# Designing a minibinder against a probable nicotinate-nucleotide adenylyltransferase

The target is a probable nicotinate-nucleotide adenylyltransferase from Bacillota.

Target sequence: MIVIFGGSFNPPTIAHYQIANHILKQIDCDKFYFLPVGDRYPKKGLISSVHRVAMLKLVCEHLTNTFVSTIEVEAKKVLTTFETLTLVKSQYPNEEIAFVIGADNLEDLPNWVQYEQLIQNYKLIVFRRDDIDVDEIIHRQFKTFEHQFILLDSFEKMNVSSTEYRENLDRSDLVLNCVDQYVQQHQLYGRGE

Starting binder: MSKRYVYILHLIYYEGDKLDTVAKVYDDLSEVRTSIYHFFEMAGFERGIRLRKVFIEQRELEQ

A model of the two together, with the target as the first chain:
């Protein structure tokens, strides 16, 4: 199974690392990919993919069978999720492909581009949460596709975001030490000198 | 003599509890549409991004 974890990773946080590590312990992954958005992605304060990819590679050094995919970074235009996964599948035609989705996105999933082909062809990894009844949403909205979901129990992780790190100069604890050192060395996010 | 246009995509969105805005310039409407879909589809496992408003400006380029 090939697992895809998409995001901005601006920067990668302890939470991203913990999610990847937990998936690697619960699912037999041949390869786990962090898949950062390209530079054309419309988000405020998104730093160059050169740095985001470099930081993700540092995170991968702390995980097994974990890599960085540059499919979206190297694309000449912004891709939809279905287009990205189609390219992943073309690289791994004999592998099952799964991707990580946030519980917050479940109710909007039917509005994704080529939703029916996406959910028919790819597994979805979702973590259960106390404040969102993931099982109820999947049973109600995705009745015929329930078998496409891989539900993982919640686990103890730092409740942190990349925005918290970027906005709080004293919070070096929100990222891996190697990521914080990279940020300091390259004077990213208003850090270093 | 041919006119060239650019498209400025404006997104207003929540990231967690904070309201943010971004403007990005694209050369064609197809990439604007794809960028909106990609923004909508992109979810980190952390705090979800919730799109509040989208608008597009067309601007003529001189030369």
């Amino acid at each position: 199974m090939i697992v895809i974890f998409g995001g901005s990773f601006n920067p990668p946080t302890i939470a991203h690392y913990q999610i990847a590590n937990h998936i690697l312990k619960q699912i037999d992954c041949d390869k786990f990919y962090f898949l950062p958005v390209g530079d054309r992605y419309p988000k405020k304060g998104l730093i160059s993919s050169v740095h985001r990819v470099a930081m993700l590679k540092l995170v991968c050094e702390h995980l097994t069978n974990t890599f960085v995919s540059t499919i979206e970074v190297e694309a000449k235009k912004v891709l939809t999720t279905f287009e990205t996964l189609t390219l992943v599948k073309s690289q791994y035609p004999n592998e099952e492909i799964a991707f990580v989705i946030g519980a917050d996105n479940l109710e909007d999933l039917p509005n994704w581009v080529q939703y029916e082909q996406l959910i028919q062809n790819y597994k979805l990894i979702v973590f259960r949460r106390d404040d969102i009844d993931v099982d109820e949403i999947i049973h109600r909205q995705f009745k015929t596709f329930e078998h496409q979901f891989i539900l993982l129990d919640s686990f103890e992780k730092m409740n942190v975001s990349s925005t918290e790190y970027r906005e709080n100069l004293d919070r070096s604890d929100l990222v891996l030490n190697c990521v914080d050192q990279y940020v300091q060395q390259h004077q990213l996010y208003g850090r270093g000198e | 003599m041919s006119k060239r246009y650019v498209y400025i995509l404006h997104l207003i969105y929540y990231e967690g509890d904070k309201l943010d805005t971004v403007a990005k310039v694209y050369d064609d409407l197809s990439e604007v549409r794809t960028s909106i879909y990609h923004f909508f589809e992109m979810a980190g496992f952390e705090r979800g991004i919730r799109l509040r408003k989208v608008f597009i400006e067309q601007r003529e380029l001189e030369q």

All structures and binding effects here are model predictions, so experiments might show something different.

## Along the binder's helix

What does F45N do at the end of the binder's helix?

Prediction: A gain. F45 lies against the target's F5, I19, V100, G102 and F127, whereas asparagine hydrogen-bonds to the backbone of G6, V100 and G102. The binder's E46 also picks up a hydrogen bond to target S8. Despite its hydrophobic lining, this site seems to reward an amide that pairs with backbone groups. The variant becomes the template, the design on which further changes are made.

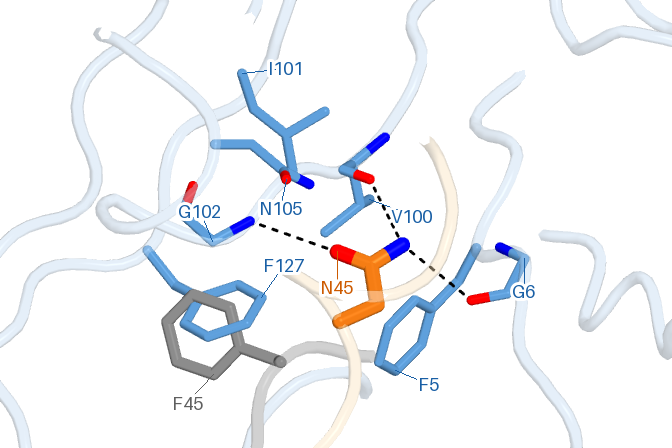
F45N near target G6, V100 and G102, with the old side chain gray, the new one orange and target residues blue. These views use one predicted model apiece and draw its polar contacts as dashes; the description keeps to bonds found in a majority of the models.

How does the helix respond to E41D?

Prediction: With a large loss. The binder's E41 hydrogen-bonds to target T81 and the backbone of T81 and V113, and rests against W112. With aspartate, no reliable complex emerges. The charge is unchanged, so the shorter reach is the likely problem. E41 stays.

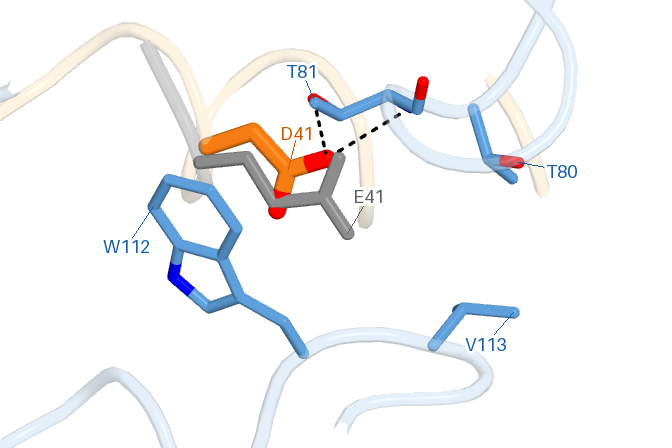
E41D beside target T80, T81, W112 and V113.

What if two small helix residues grow, in S35M/G44A?

Prediction: A large loss, and neither change is kept. M35 adds target R40 and Y41 to serine's contacts with P42 and V78, while A44 adds packing against target N105 and W112. However, the binder's E31 and H38 give up interactions with the target's K77–V78 stretch. The extra bulk may unseat the helix, though either change could be responsible.

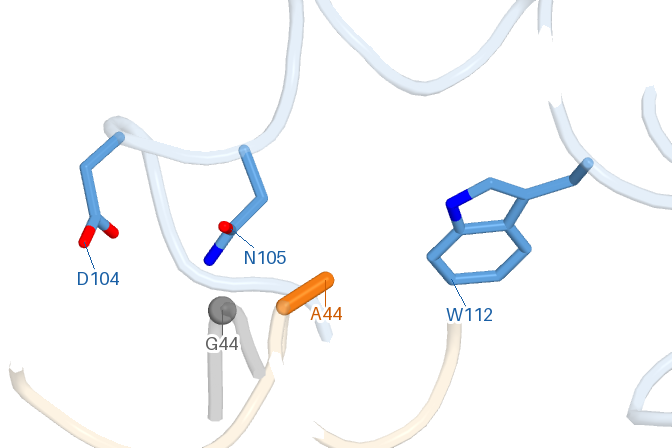
G44A beside target D104, N105 and W112.

What follows from reversing a helix charge with E41K?

Prediction: A large loss follows, so the template stands. The binder can no longer be placed with confidence. Lysine's side chain cannot accept hydrogen bonds, which probably rules out glutamate's links to target T81 and V113.

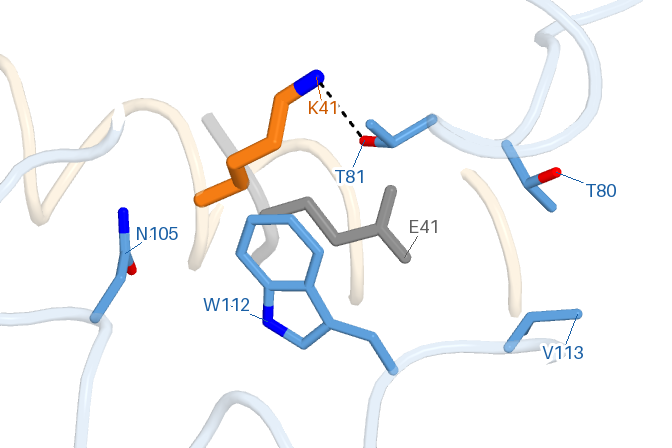
E41K with target T81, N105, W112 and V113.

And arginine at the same position, E41R?

Prediction: This too is a large loss, with no dependable binding arrangement. Arginine is bulkier than glutamate and donates hydrogen bonds, whereas the site at target T81 and V113 appears to need an acceptor. The template keeps E41.

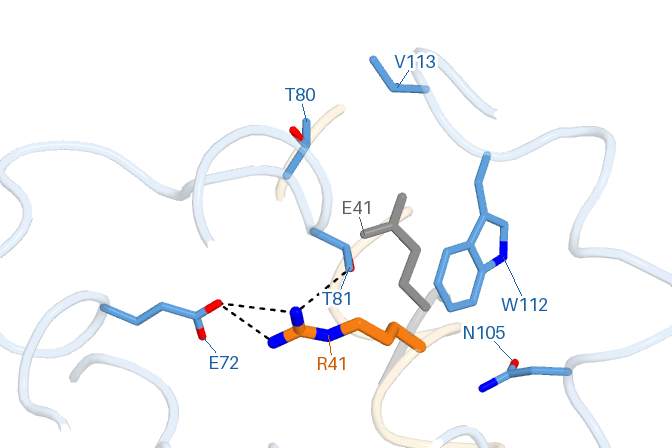
E41R with target E72, T81, W112 and V113.

How does the helix pair T34S/A43Q fare?

Prediction: It brings a gain, and both changes join the template. T34 packs against target V78 and L79, which S34 only grazes. Binder position 43 goes from brushing target N105 to brushing D108. Elsewhere, the binder's E15 forms a salt bridge to target R166, and its H38 and R47 meet target L79 and N159, respectively. The benefit may come from a subtle repositioning, but neither change can be credited alone.

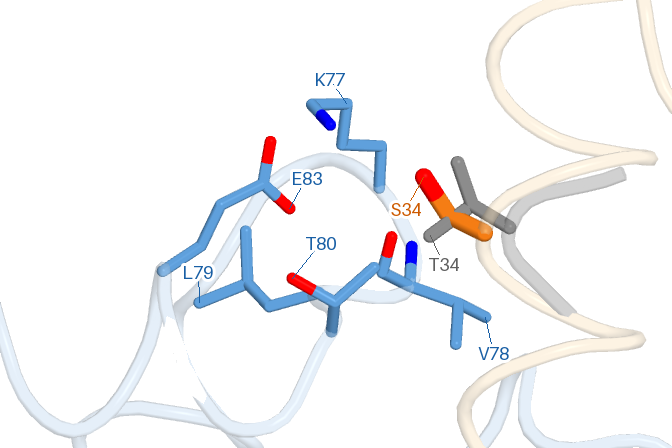
T34S near target K77, V78, L79, T80 and E83.

## The strands and helix facing the target's loops

What happens with K24W/E31Q, in the second strand and the helix?

Prediction: A large loss, and the pair is dropped. In the template, K24 touches target P42, while E31 forms a salt bridge to target R40 and a hydrogen bond to the V78 backbone. The variant has no trustworthy placement. The bulky ring, the removed charges or both could be the cause.

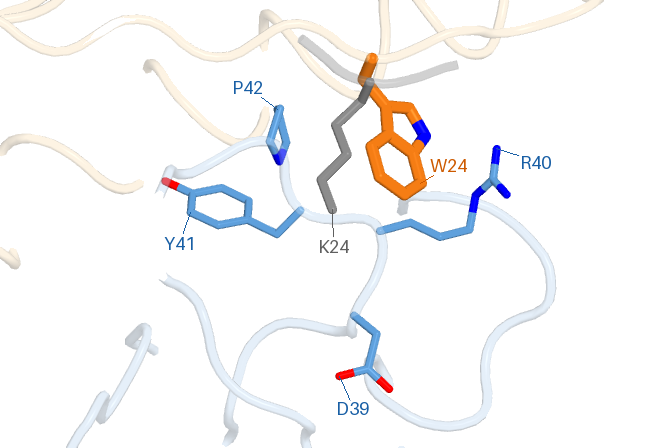
K24W beside target D39, R40, Y41 and P42.

What comes of combining S35M/E41V in the helix?

Prediction: The result is a large loss, leaving the template as it is. No convincing complex forms. Valine cannot reproduce glutamate's side-chain hydrogen bonds to target T81 and V113, and methionine may crowd serine's spot by target P42 and V78. The other changes at 41 suggest valine could suffice, but this variant does not isolate it.

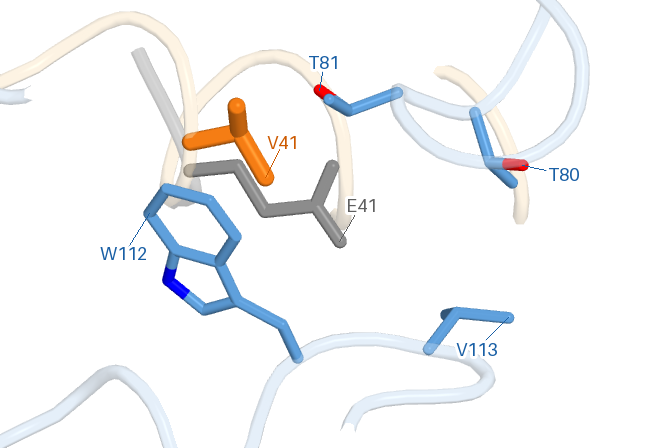
E41V near target T80, T81, W112 and V113.

Does L9M, in the first strand, make a difference?

Prediction: Yes, a loss, so L9 remains. Both side chains lean on target P42. Farther away, the binder's N45 trades contacts with target I101 and N105 for a bond to the G6 backbone. These mixed shifts do not clearly explain the result.

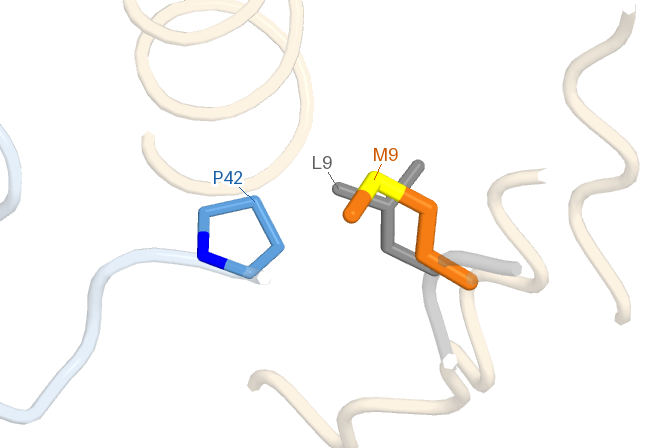
L9M next to target P42.

What is the effect of H38K, midway along the helix?

Prediction: A gain, which the template adopts. Histidine hydrogen-bonds to target E72, and lysine makes this a salt bridge. It still lies along target Y41 and V78, and touches T80 in place of L79. A flexible chain with a positive tip seems well suited to passing these residues and reaching the acid.

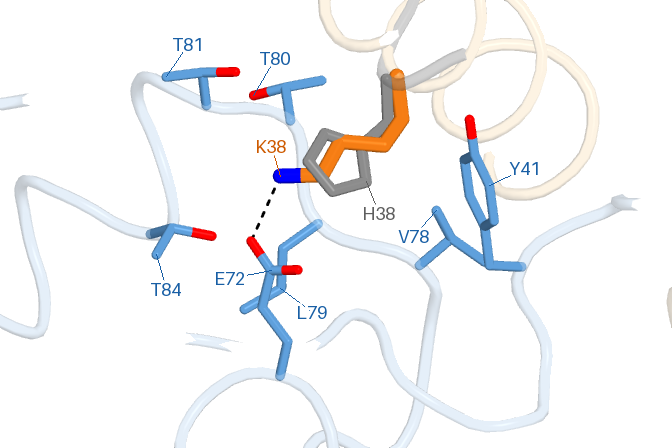
H38K among target Y41, E72, V78, L79 and T80.

How does K24F/F39V, spanning strand and helix, compare with the template?

Prediction: It gives a large loss and is set aside. F24 contacts target Y41, P42 and K43 but lacks lysine's hydrogen bond to the D39 backbone. V39 keeps phenylalanine's contact with target Y41 and adds P42. Meanwhile, the binder's Y13 loses its bond to target K44, and its V22 parts from P42 and K43. The strands' hold on this loop appears weakened, though the two changes cannot be separated here.

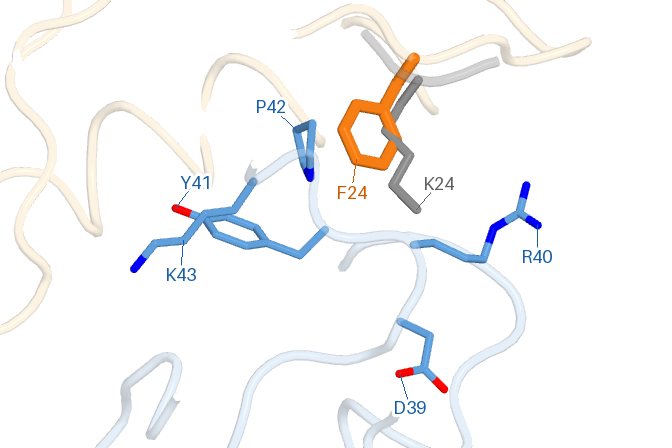
K24F alongside target D39, Y41, P42 and K43.

## Positions near the target's charged residues

What does E15K do in the first strand?

Prediction: It causes a large loss. The binder's E15 hydrogen-bonds to target T163 and pairs with R166. With lysine, the binder's position becomes uncertain, plausibly because a positive charge now faces that arginine. E15 is retained.

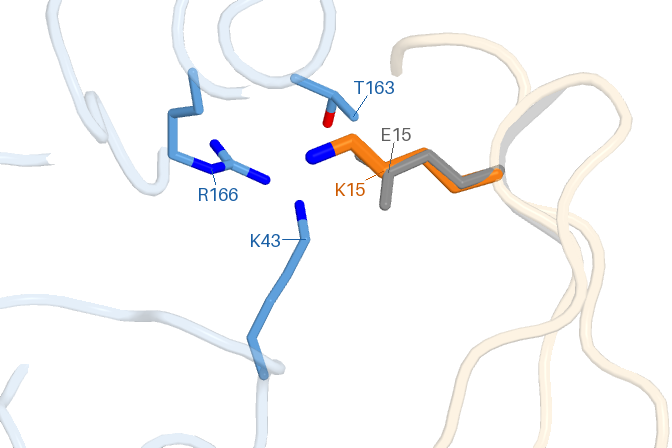
E15K, overlaid on the template's pose, near target K43, T163 and R166.

What about the neutral change E15Q?

Prediction: Again a large loss, with no reliable docking, so the template holds. Glutamine is about the size of glutamate and can still form hydrogen bonds. Together with E15K, this suggests that the negative charge facing target R166 is what matters.

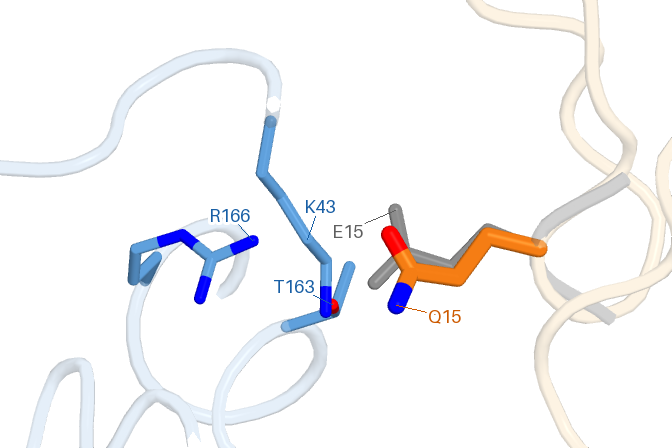
E15Q, overlaid on the template's pose, with target K43, T163 and R166.

How does the second strand take V22D?

Prediction: A loss results, and V22 stays. Valine packs across target P42, K43 and K44. Aspartate adds a hydrogen bond to the K43 backbone but leaves P42, and the binder's K24 and S34 lose their bonds to the backbone of target D39 and V78. Even beside lysines, nonpolar packing seems more useful here than an acid.

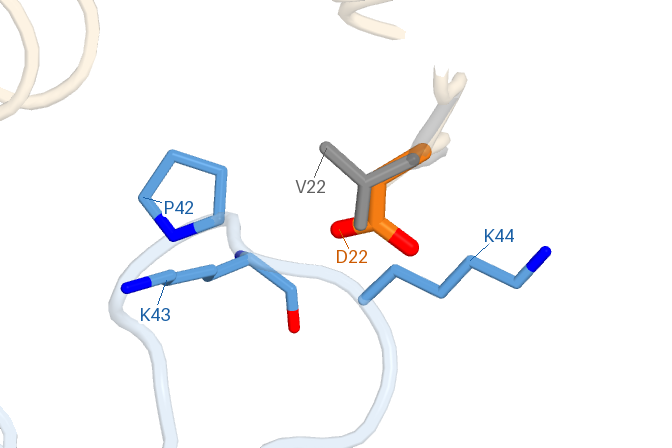
V22D against target P42, K43 and K44.

What happens when K24Y is made on its own in that strand?

Prediction: The loss is large, and K24 is kept. Lysine bonds to the backbone of target D39 and touches P42, while the tyrosine variant finds no well-defined fit. An aromatic ring here is thus enough to cause a predicted loss, and may have contributed in the variants carrying K24W and K24F.

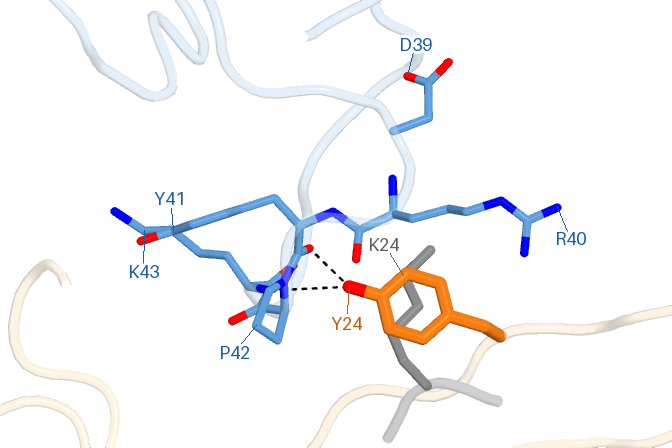
K24Y near target D39, R40, Y41, P42 and K43.

Back in the helix, what does K38M bring?

Prediction: A loss, so lysine remains. Methionine preserves the packing against target Y41, V78 and T80 but cannot form the salt bridge to E72. The binder's S34, F39 and F40 also shed contacts. Since lysine outdoes both histidine and methionine, its charge is the likely advantage.

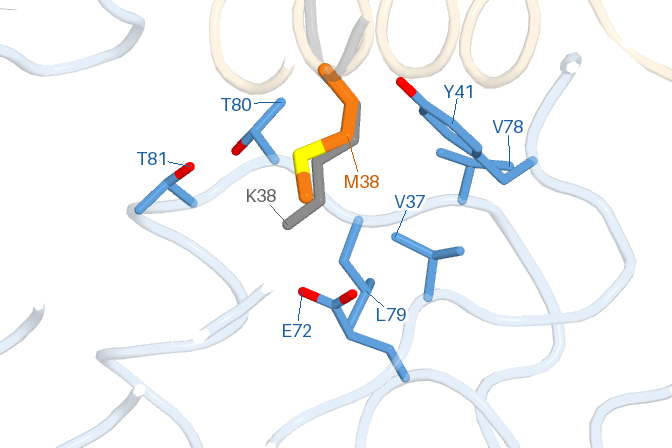
K38M among target Y41, E72, V78 and T80.

## The whole interface

The best design overall carries T34S/H38K/A43Q/F45N. It shows a large predicted gain over the start, and its interface is modelled with confidence.

Final binder: MSKRYVYILHLIYYEGDKLDTVAKVYDDLSEVRSSIYKFFEMQGNERGIRLRKVFIEQRELEQ

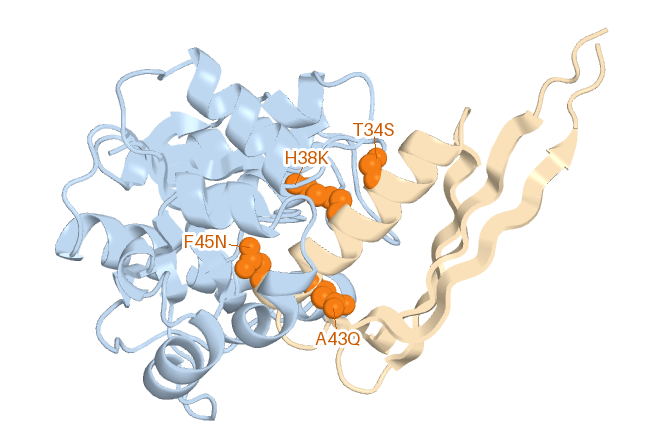
The final complex, with the target pale blue, the binder pale orange and side chains that differ from the start as orange spheres.

What does this target want from a binder?

The predictions favor precisely placed polar groups. In the binder's helix, these are glutamate at 41 for target T81 and V113, lysine at 38 for target E72, and asparagine at 45, which in the final design bonds to target N105 and the G102 backbone. The binder's S34 and Q43 are supported only as a pair.

On the binder's strands, they favor glutamate at 15 facing target T163 and R166, and lysine at 24 reaching the target's D39 backbone. Valine at 22 and leucine at 9 supply nonpolar packing around target P42.

They argue against shortening or reversing the acid at binder position 41, removing the negative charge at 15, and placing an aromatic ring at 24, aspartate at 22 or methionine at 9 or 38. Enlarging 35 and 44 together is also disfavored: added local contacts can accompany a predicted loss when existing ones give way.